# An antibody Fv against an S4-like RNA binding protein

This site on an S4-like RNA binding protein from Acholeplasmataceae poses a mixed chemical problem. Exposed valines and isoleucines lie among acidic side chains, amides and backbone carbonyls, so a binder must cover greasy surface without stranding polar groups. The structures and outcomes here are all computed predictions, not measurements.

Target: MNQFIMNNEIMTLTQFLKVNDYINSGGEAKYFLKEYVVLVNGIVCDQRGKKLYPKDIVIVNNDEYILIYDQES

Starting Fv: VH: QITLKESGPTLVKPTQTLTLTCTFSGFSLDTSGVGVSWIRQPPGKALEWLASIWSRDRKFNNPSLKSRLTVTKDTSKNQVVLTMTNMDPVDTATYYCARPPGMSSETADKNVWGQGTLVTVSS VL: DIQMTQSPSSLSTSVGDRVTITCRASQGISIFLAWYQQKPGKAPKLLIYAASSLVSGVASRFSGSGSGTDFTFTISSLQPEDVATYFCQQHYNGLWTFGQGTKLEIK

The two are predicted to dock like this:
């Protein structure tokens, strides 16, 4: 399981995919979600605008992440 | 209120193909993050997952059975259809359709099962 | 393919006793583990999700713990209505496997 540290208490799936280098631009997210399996908390996700929160578990094509928010900003 | 109900033949002969329909209400398979799963249980035995189908036609099959299984959906009829080829007496079981459990209180509350339908495979 | 080994296969104990059921996964499944209760002639009912989270409306005597490969389900004080078969289920990466079940009886 990979730990991912969020900068804010909320981010979109598109932002997550971009930051982790699965896509190069936000426009690619729709096509990525058609091609690859993404699960958010055990649920298949096909919405690029899906909001992700601290403690969410995201699986992208067998890569597992737990989202963590540190209040040190 | 979410409901699911299984329908189809209750008696099938060996080598025949089983077709079961899950008719549901209270949700749509066009909605993102919605899935329906098929599970079976031989009398007095453990549950066995067969397949899942999600919105946008994402499918998962039990690897040990994948060559025998086809799962499809008809969103306009609120139905999911399971087809299982080459039935054998060991496939005698109660067949269920259900919503997946998920990992949040919202998705866990939507883990609803049909009542199940007994399918007997007998020569 | 991820195998789930559940123990014991059956258990007979008294009202008020603590009940412990275990499941072990053949490989790591994080917390993608659910516990179900099934009464005769009925579909399974989800009690615990995410290994340790109690479904809304489920009695607080039920609990779950564990992560990775080793998981425990506990009934802190057995009640007559808890007579059932209990199953664990992994759903890591969208694939499901159930434990073989534990039949719980009151002596």
């Amino acid at each position: 399981m990979n730990q991912f540290i969020m900068n804010n208490e909320i981010m979109t799936l598109t932002q997550f995919l971009k930051v982790n280098d699965y896509i190069n631009s936000g426009g690619e997210a729709k096509y990525f979600l058609k091609e690859y399996v993404v699960l958010v908390n055990g649920i298949v996700c096909d919405q690029r605008g899906k909001k992700l929160y601290p403690k969410d578990i995201v699986i992208v094509n067998n890569d597992e992440y737990i989202l963590i928010y540190d209040q040190e900003s | 209120q979410i409901t699911l109900k299984e329908s189809g033949p209750t008696l099938v002969k060996p080598t025949q193909t089983l077709t079961l329909t899950c008719t549901f209400s209270g949700f749509s398979l066009d909605t993102s993050g919605v899935g329906v799963s098929w599970i079976r249980q031989p009398p007095g035995k453990a549950l066995e997952w067969l397949a899942s189908i999600w919105s946008r036609d994402r499918k998962f099959n039990n690897p040990s059975l994948k060559s025998r299984l086809t799962v499809t959906k008809d969103t306009s009829k609120n139905q999911v259809v399971l087809t299982m080829t080459n039935m054998d007496p060991v496939d005698t079981a109660t067949y269920y359709c259900a919503r997946p459990p998920g990992m949040s209180s919202e998705t866990a509350d939507k883990n609803v099962w049909g009542q199940g339908t007994l399918v007997t495979v007998s020569s | 393919d991820i195998q789930m080994t559940q123990s014991p296969s059956s258990l007979s104990t008294s009202v008020g006793d603590r009940v412990t059921i275990t499941c072990r996964a053949s490989q790591g499944i994080s917390i993608f583990l659910a516990w179900y209760q099934q009464k005769p002639g009925k579909a399974p009912k989800l009690l615990i999700y995410a290994a340790s989270s109690l479904v809304s409306g489920v009695a607080s005597r039920f609990s779950g713990s564990g992560s990775g490969t080793d998981f425990t389900f506990t009934i802190s004080s057995l009640q007559p209505e808890d007579v059932a078969t209990y199953f664990c289920q992994q759903h890591y990466n969208g694939l499901w496997t159930f434990g073989q079940g534990t039949k719980l009886e009151i002596k």

Numbering is sequential along each chain, and binder residues are marked VH or VL. Each step mutates the parent, the best design so far, which is replaced only when a variant beats it.

## CDR-H2 and the surrounding loops

Step 1 changes VH Trp54 to Phe, VH Arg56 to Lys and VL Tyr92 to His. The tryptophan covers target Ile43 and Val44, the arginine meets target Asp46, and the tyrosine touches target Ile59 and Glu64. Predicted affinity trails the parent's badly. No reliable complex emerges, conservative though each mutation looks.

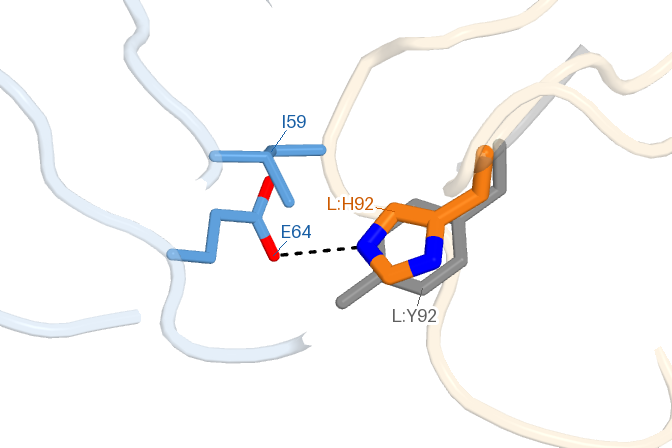
VL Tyr92 to His beside target Ile59 and Glu64, with the old side chain gray, the new one orange and target residues blue. The close-ups each come from a single predicted structure, whose polar contacts are dashed; only those that persist from model to model count as bonds in the text.

Step 2 changes VH Ser32 to Lys, VH Phe60 to Val and VL Ser30 to His. The serines hydrogen-bond to target Asp46 and Glu64 respectively, and the phenylalanine covers target Val37 and Val44. The variant is predicted to bind far less strongly than the parent. Its placement is uncertain, and no single mutation can be blamed.

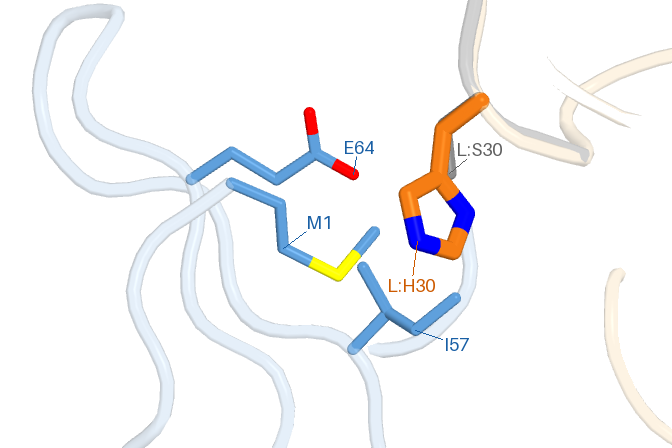
VL Ser30 to His, overlaid on the parent's pose, near target Met1, Ile57 and Glu64.

Step 3 takes VH Ser55 to Arg, VH Ser104 to Tyr and VH Thr107 to Leu. The first hydrogen-bonds to target Asp46, the second has no steady partner, and the third touches target Ile43. The computed call is far worse, with no dependable structure to show why.

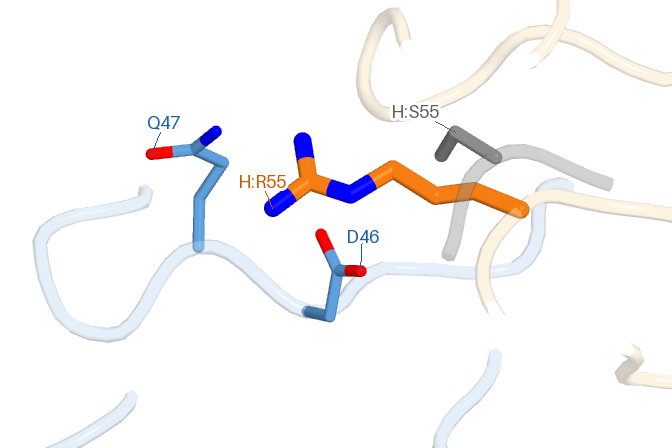
VH Ser55 to Arg beside target Asp46 and Gln47.

Step 4 combines VH Trp54 to Lys, VH Arg56 to Tyr and VH Met103 to Gln. The old residues meet target Ile43 and Val44, Asp46, and Asn41 respectively. In short, expect much worse binding. The docking is unresolved, though a charge facing aliphatic surface is a plausible liability.

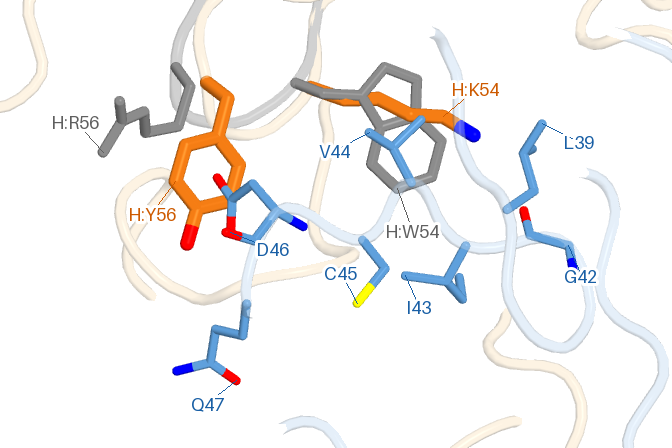
VH Arg56 to Tyr and VH Trp54 to Lys, overlaid on the parent's pose, near target Ile43, Val44 and Asp46.

Step 5 changes only VL Tyr92 to Gln. The tyrosine rests against target Ile59 and hydrogen-bonds to target Glu64. With glutamine introduced, binding is predicted to weaken sharply, and no clear binding mode remains. Glutamine can hydrogen-bond too, so the ring's surface and reach probably matter.

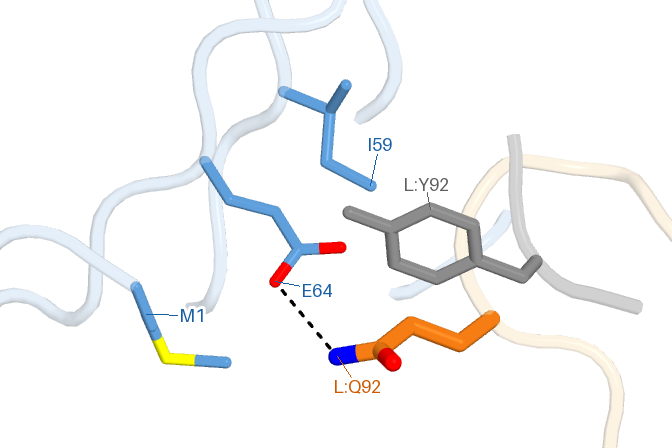
VL Tyr92 to Gln beside target Met1, Ile59 and Glu64.

Step 6 takes VH Arg56 to Gly, beside target Asp46, and VH Phe60 to Asn, over target Val37 and Val44. So mutated, the Fv is expected to bind far less strongly. It cannot be placed reliably, and uncovering the valines may contribute.

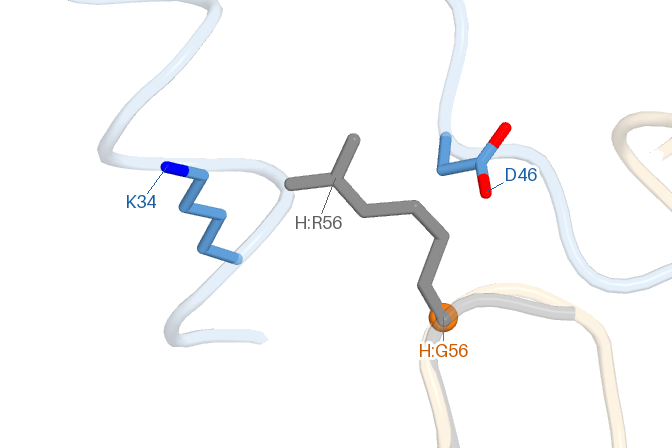
VH Arg56 to Gly, overlaid on the parent's pose, near target Lys34 and Asp46.

Step 7 changes VH Gly33 to Ser and VL Gly94 to Leu. The first glycine grazes target Ile43 and Val44, the second target Leu39. Modelled affinity falls far below the parent's, without a trustworthy complex. Either position might lack room or need glycine's backbone freedom.

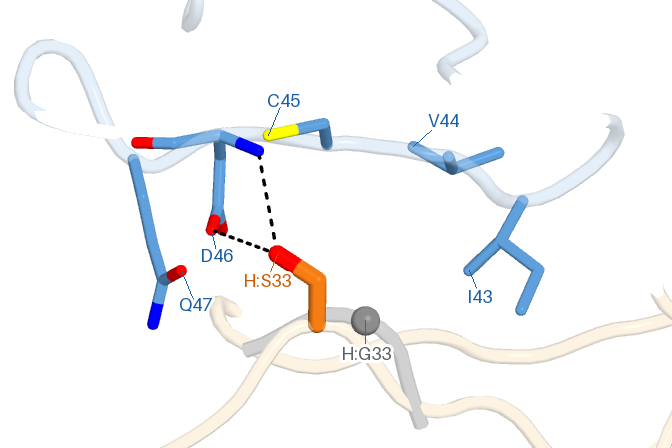
VH Gly33 to Ser beside target Ile43, Val44 and Asp46.

Step 8 pairs VH Phe60 to Gly with VL Asn93 to Phe. The old ring covers target Val37 and Val44, and the asparagine hydrogen-bonds to target Asn62. This variant is predicted to bind much more weakly than the parent. Its geometry is undetermined, and either loss could be responsible.

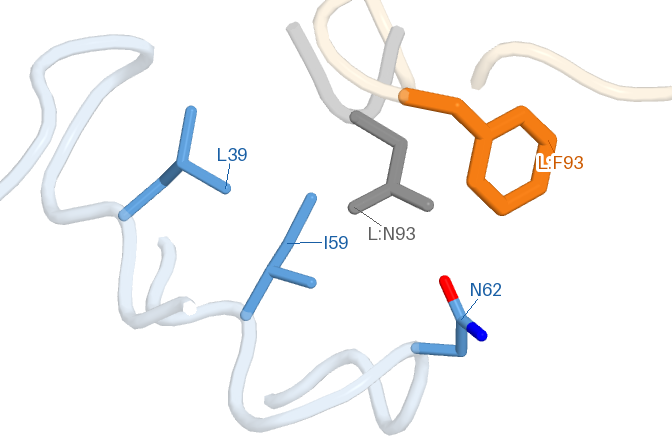
VL Asn93 to Phe, overlaid on the parent's pose, near target Leu39, Ile59 and Asn62.

## VH at target Asn41 and the helix end

Step 9 changes VH Met103 to Leu. The methionine lies against target Asn41, and their backbones hydrogen-bond. The computed call is far better, and this becomes the parent. Leucine keeps those interactions and also reaches target Ile57, suggesting that its branched shape fits the hydrophobic surface more closely.

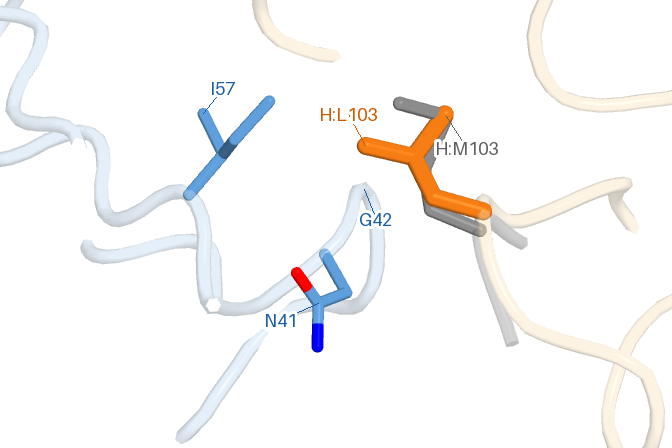
VH Met103 to Leu beside target Asn41, Gly42 and Ile57.

Step 10 takes VH Arg56 to Ser and VH Arg58 to Lys. In this parent, the first arginine forms a salt bridge with target Asp46. The second hydrogen-bonds to the backbone of target Leu33, Lys34 and Tyr36 while lying across target Val37 and Val44. In short, expect better binding, and both mutations carry forward. Serine still touches target Asp46 without the salt bridge, while lysine keeps its predecessor's contacts and adds packing against target Tyr36. Its ammonium group may suit the carbonyls at the helix end, but neither mutation is tested alone.

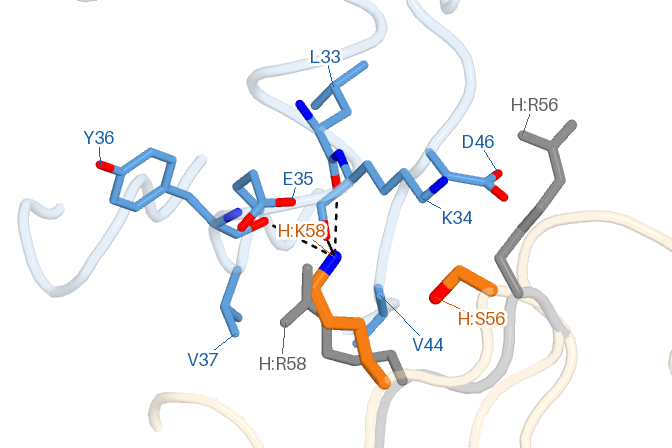
VH Arg58 to Lys and VH Arg56 to Ser near target Leu33, Lys34, Tyr36 and Asp46.

## Around target Asn41 and Ile57

Step 11 changes VH Asp30 to Ser and VL Phe32 to Leu. The aspartate has no steady contact, and the phenylalanine covers target Gly42, Ile57 and Ile59. With these introduced, predicted binding stays about the same, so the parent stands. The new leucine meets target Asn41 and Ile57, VL Ser30 gains target Ile57, and VL Tyr92 gains target Met1 and Ile57. However, VH Leu103 loses its backbone bond and target Ile57, and VH Thr107 leaves target Ile43. Gains and losses may cancel.

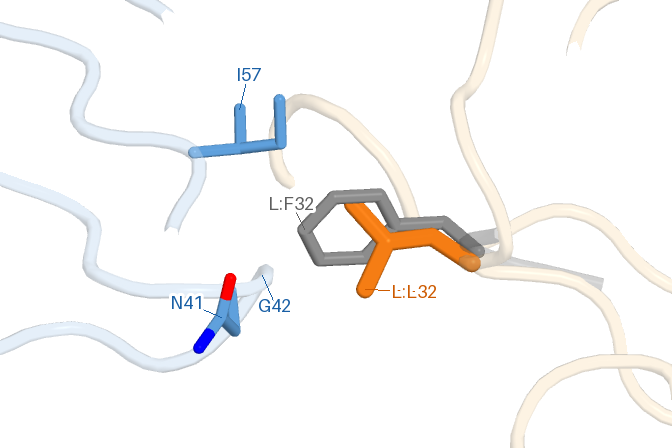
VL Phe32 to Leu near target Asn41, Gly42 and Ile57, with the parent overlaid on the new pose.

Step 12 repeats VL Phe32 to Leu, now with VL His91 to Phe and VL Trp96 to Leu, two positions lacking steady target contact. So mutated, the Fv is expected to bind more strongly, and it becomes the parent. The contacts shift as in step 11, while VL Phe91 just brushes target Asn41 and Gly42, and VL Leu96 finds no steady partner. Contacts hardly explain the gain, though the added mutations might help seat the loops.

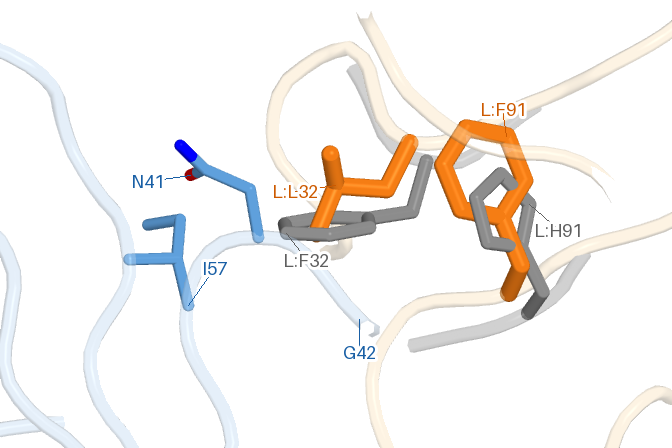
VL Phe32 to Leu and VL His91 to Phe near target Asn41, Gly42 and Ile57, with the earlier binder overlaid on the new pose.

Step 13 takes VH Ser32 to Gly, VH Trp54 to Pro and VH Leu103 to Tyr. The old residues meet target Asp46 and Gln47, Ile43 and Val44, and Asn41 respectively. Predicted affinity trails the parent's by a wide margin. No convincing complex forms, perhaps because a hydroxyl and a broad ring disappear together.

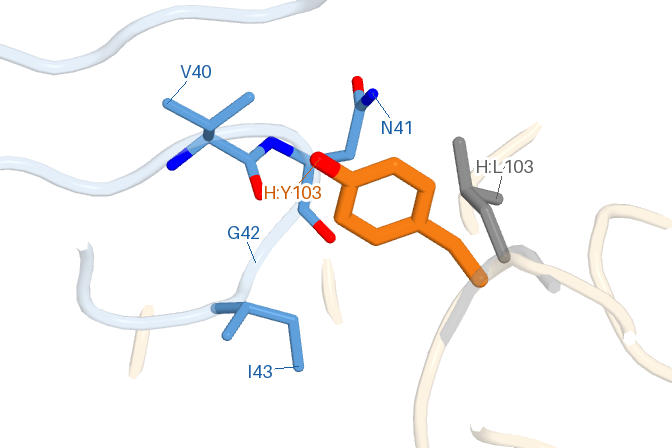
VH Leu103 to Tyr, overlaid on the parent's pose, near target Val40, Asn41, Gly42 and Ile43.

Step 14 changes VH Leu103 to Thr, against target Asn41, and VL Ser30 to Met, against target Ile57. The variant is modelled to bind far less strongly than the parent. Yet threonine retains target Asn41, and methionine reaches target Met1, Ile57 and Ile66, so the contacts do not explain the loss.

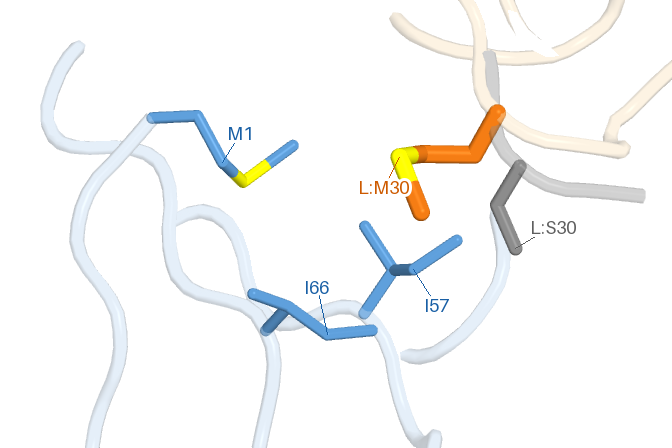
VL Ser30 to Met beside target Met1, Ile57 and Ile66.

Step 15 pairs VH Leu103 to Pro with VL Leu32 to Asn. Both leucines touch target Asn41, and the VL one also covers target Ile57. The computed call is worse. Proline meets target Asn41 and Ile43, but asparagine only skims target Asn41, Gly42 and Ile57, so lost hydrophobic cover is a possible cause.

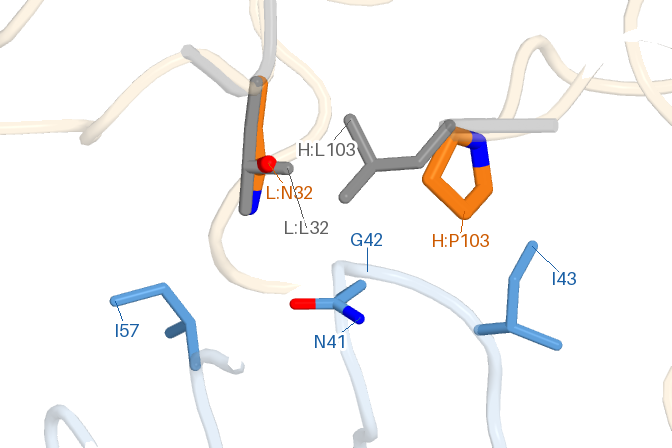
VL Leu32 to Asn and VH Leu103 to Pro near target Asn41, Gly42, Ile43 and Ile57.

Step 16 changes VL Gln27 to Ser, VL Leu32 to Tyr and VL Gly94 to Tyr. The leucine contacts target Asn41 and Ile57, while the glutamine and glycine graze target Glu64 and Leu39 respectively. In short, expect much worse binding. VL Tyr32 keeps only target Ile57, VL Tyr94 reaches target Val37, and VL Ser27 has no steady partner. VH Lys58, VL Ser30 and VL Tyr92 lose target Val44, Ile57 and Met1 respectively, suggesting that the added bulk displaces the Fv.

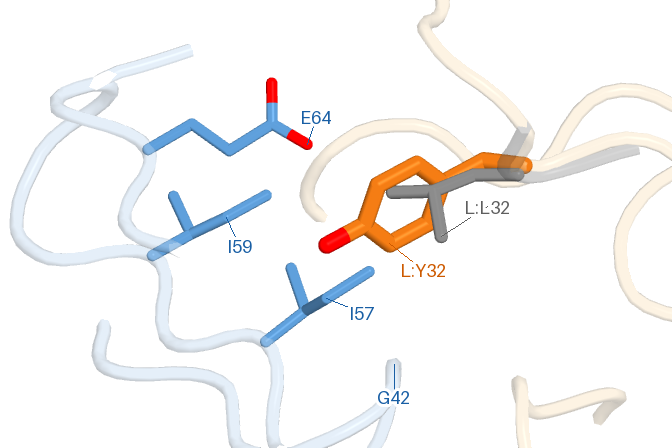
VL Leu32 to Tyr near target Gly42, Ile57, Ile59 and Glu64, with the parent overlaid on the new pose.

## The valine patch and CDR-L3

Step 17 takes VH Phe60 to Tyr and VL Asn93 to Val. The phenylalanine covers target Val37 and Val44, and the asparagine now only brushes target Leu39 and Ile59. With these introduced, binding is predicted to weaken greatly, leaving no settled arrangement. A buried hydroxyl or a distorted CDR-L3 could be responsible.

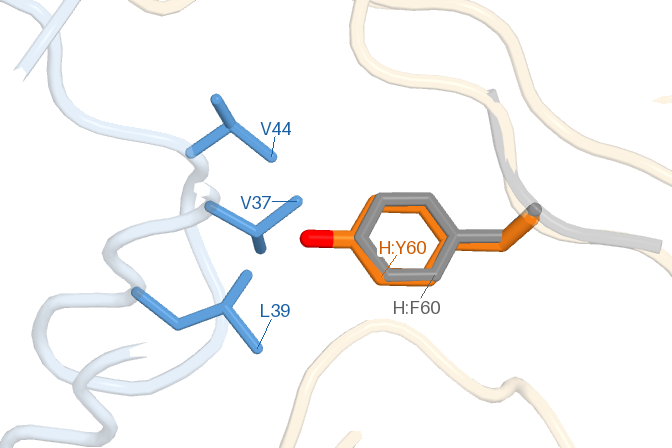
VH Phe60 to Tyr, overlaid on the parent's pose, near target Val37, Leu39 and Val44.

Step 18 combines VH Lys58 to Phe, VH Phe60 to Met and VL Asn93 to Ile. The lysine bonds to the target's helix end, and the others sit as before. So mutated, the Fv is expected to bind far less strongly. Its position is unresolved, but phenylalanine cannot donate lysine's hydrogen bonds, which plausibly contributes.

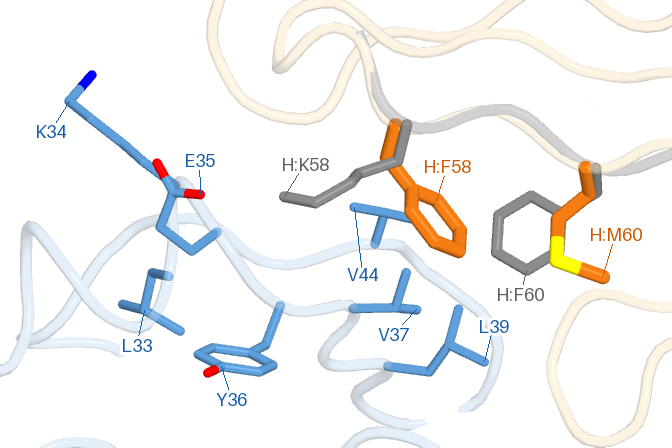
VH Lys58 to Phe and VH Phe60 to Met, overlaid on the parent's pose, near target Leu33, Lys34, Tyr36, Val37 and Val44.

## The whole interface

The best design comes from step 12 and is predicted to bind far better than the start. It carries VH Arg56 to Ser, Arg58 to Lys and Met103 to Leu, with VL Phe32 to Leu, His91 to Phe and Trp96 to Leu.

Final Fv: VH: QITLKESGPTLVKPTQTLTLTCTFSGFSLDTSGVGVSWIRQPPGKALEWLASIWSSDKKFNNPSLKSRLTVTKDTSKNQVVLTMTNMDPVDTATYYCARPPGLSSETADKNVWGQGTLVTVSS VL: DIQMTQSPSSLSTSVGDRVTITCRASQGISILLAWYQQKPGKAPKLLIYAASSLVSGVASRFSGSGSGTDFTFTISSLQPEDVATYFCQQFYNGLLTFGQGTKLEIK

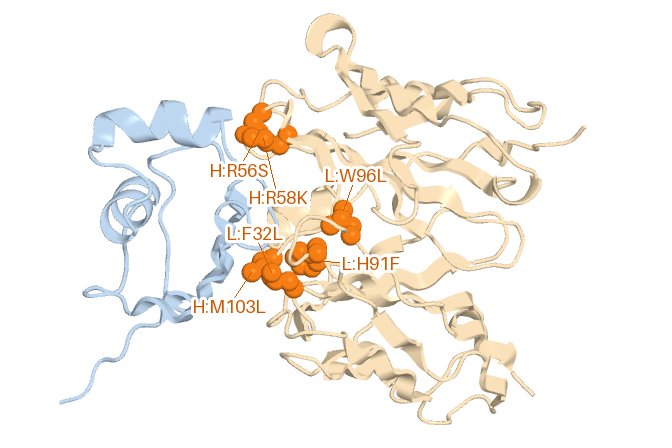
The final complex, with the target pale blue, the binder pale orange and side chains that differ from the start as orange spheres.

The predictions favor aromatic cover for the target's aliphatic surface: VH Trp54 over target Ile43 and Val44, VH Phe60 over target Val37 and Val44, and VL Tyr92 over target Ile57 and Ile59, with a hydrogen bond to target Glu64. Of these, only the tyrosine is tested alone. They also favor leucines at VH 103 and VL 32 beside target Asn41, the latter together with VL Phe91 and Leu96. The polar edge suits a cationic donor at VH 58 for the helix end, and small serines at VH 32 and 56 beside target Asp46.

They argue against shrinking those aromatics or making them more polar, and against enlarging VH Gly33, VL Gly94 or VL Ser30, although most of these warnings rest on combined mutations.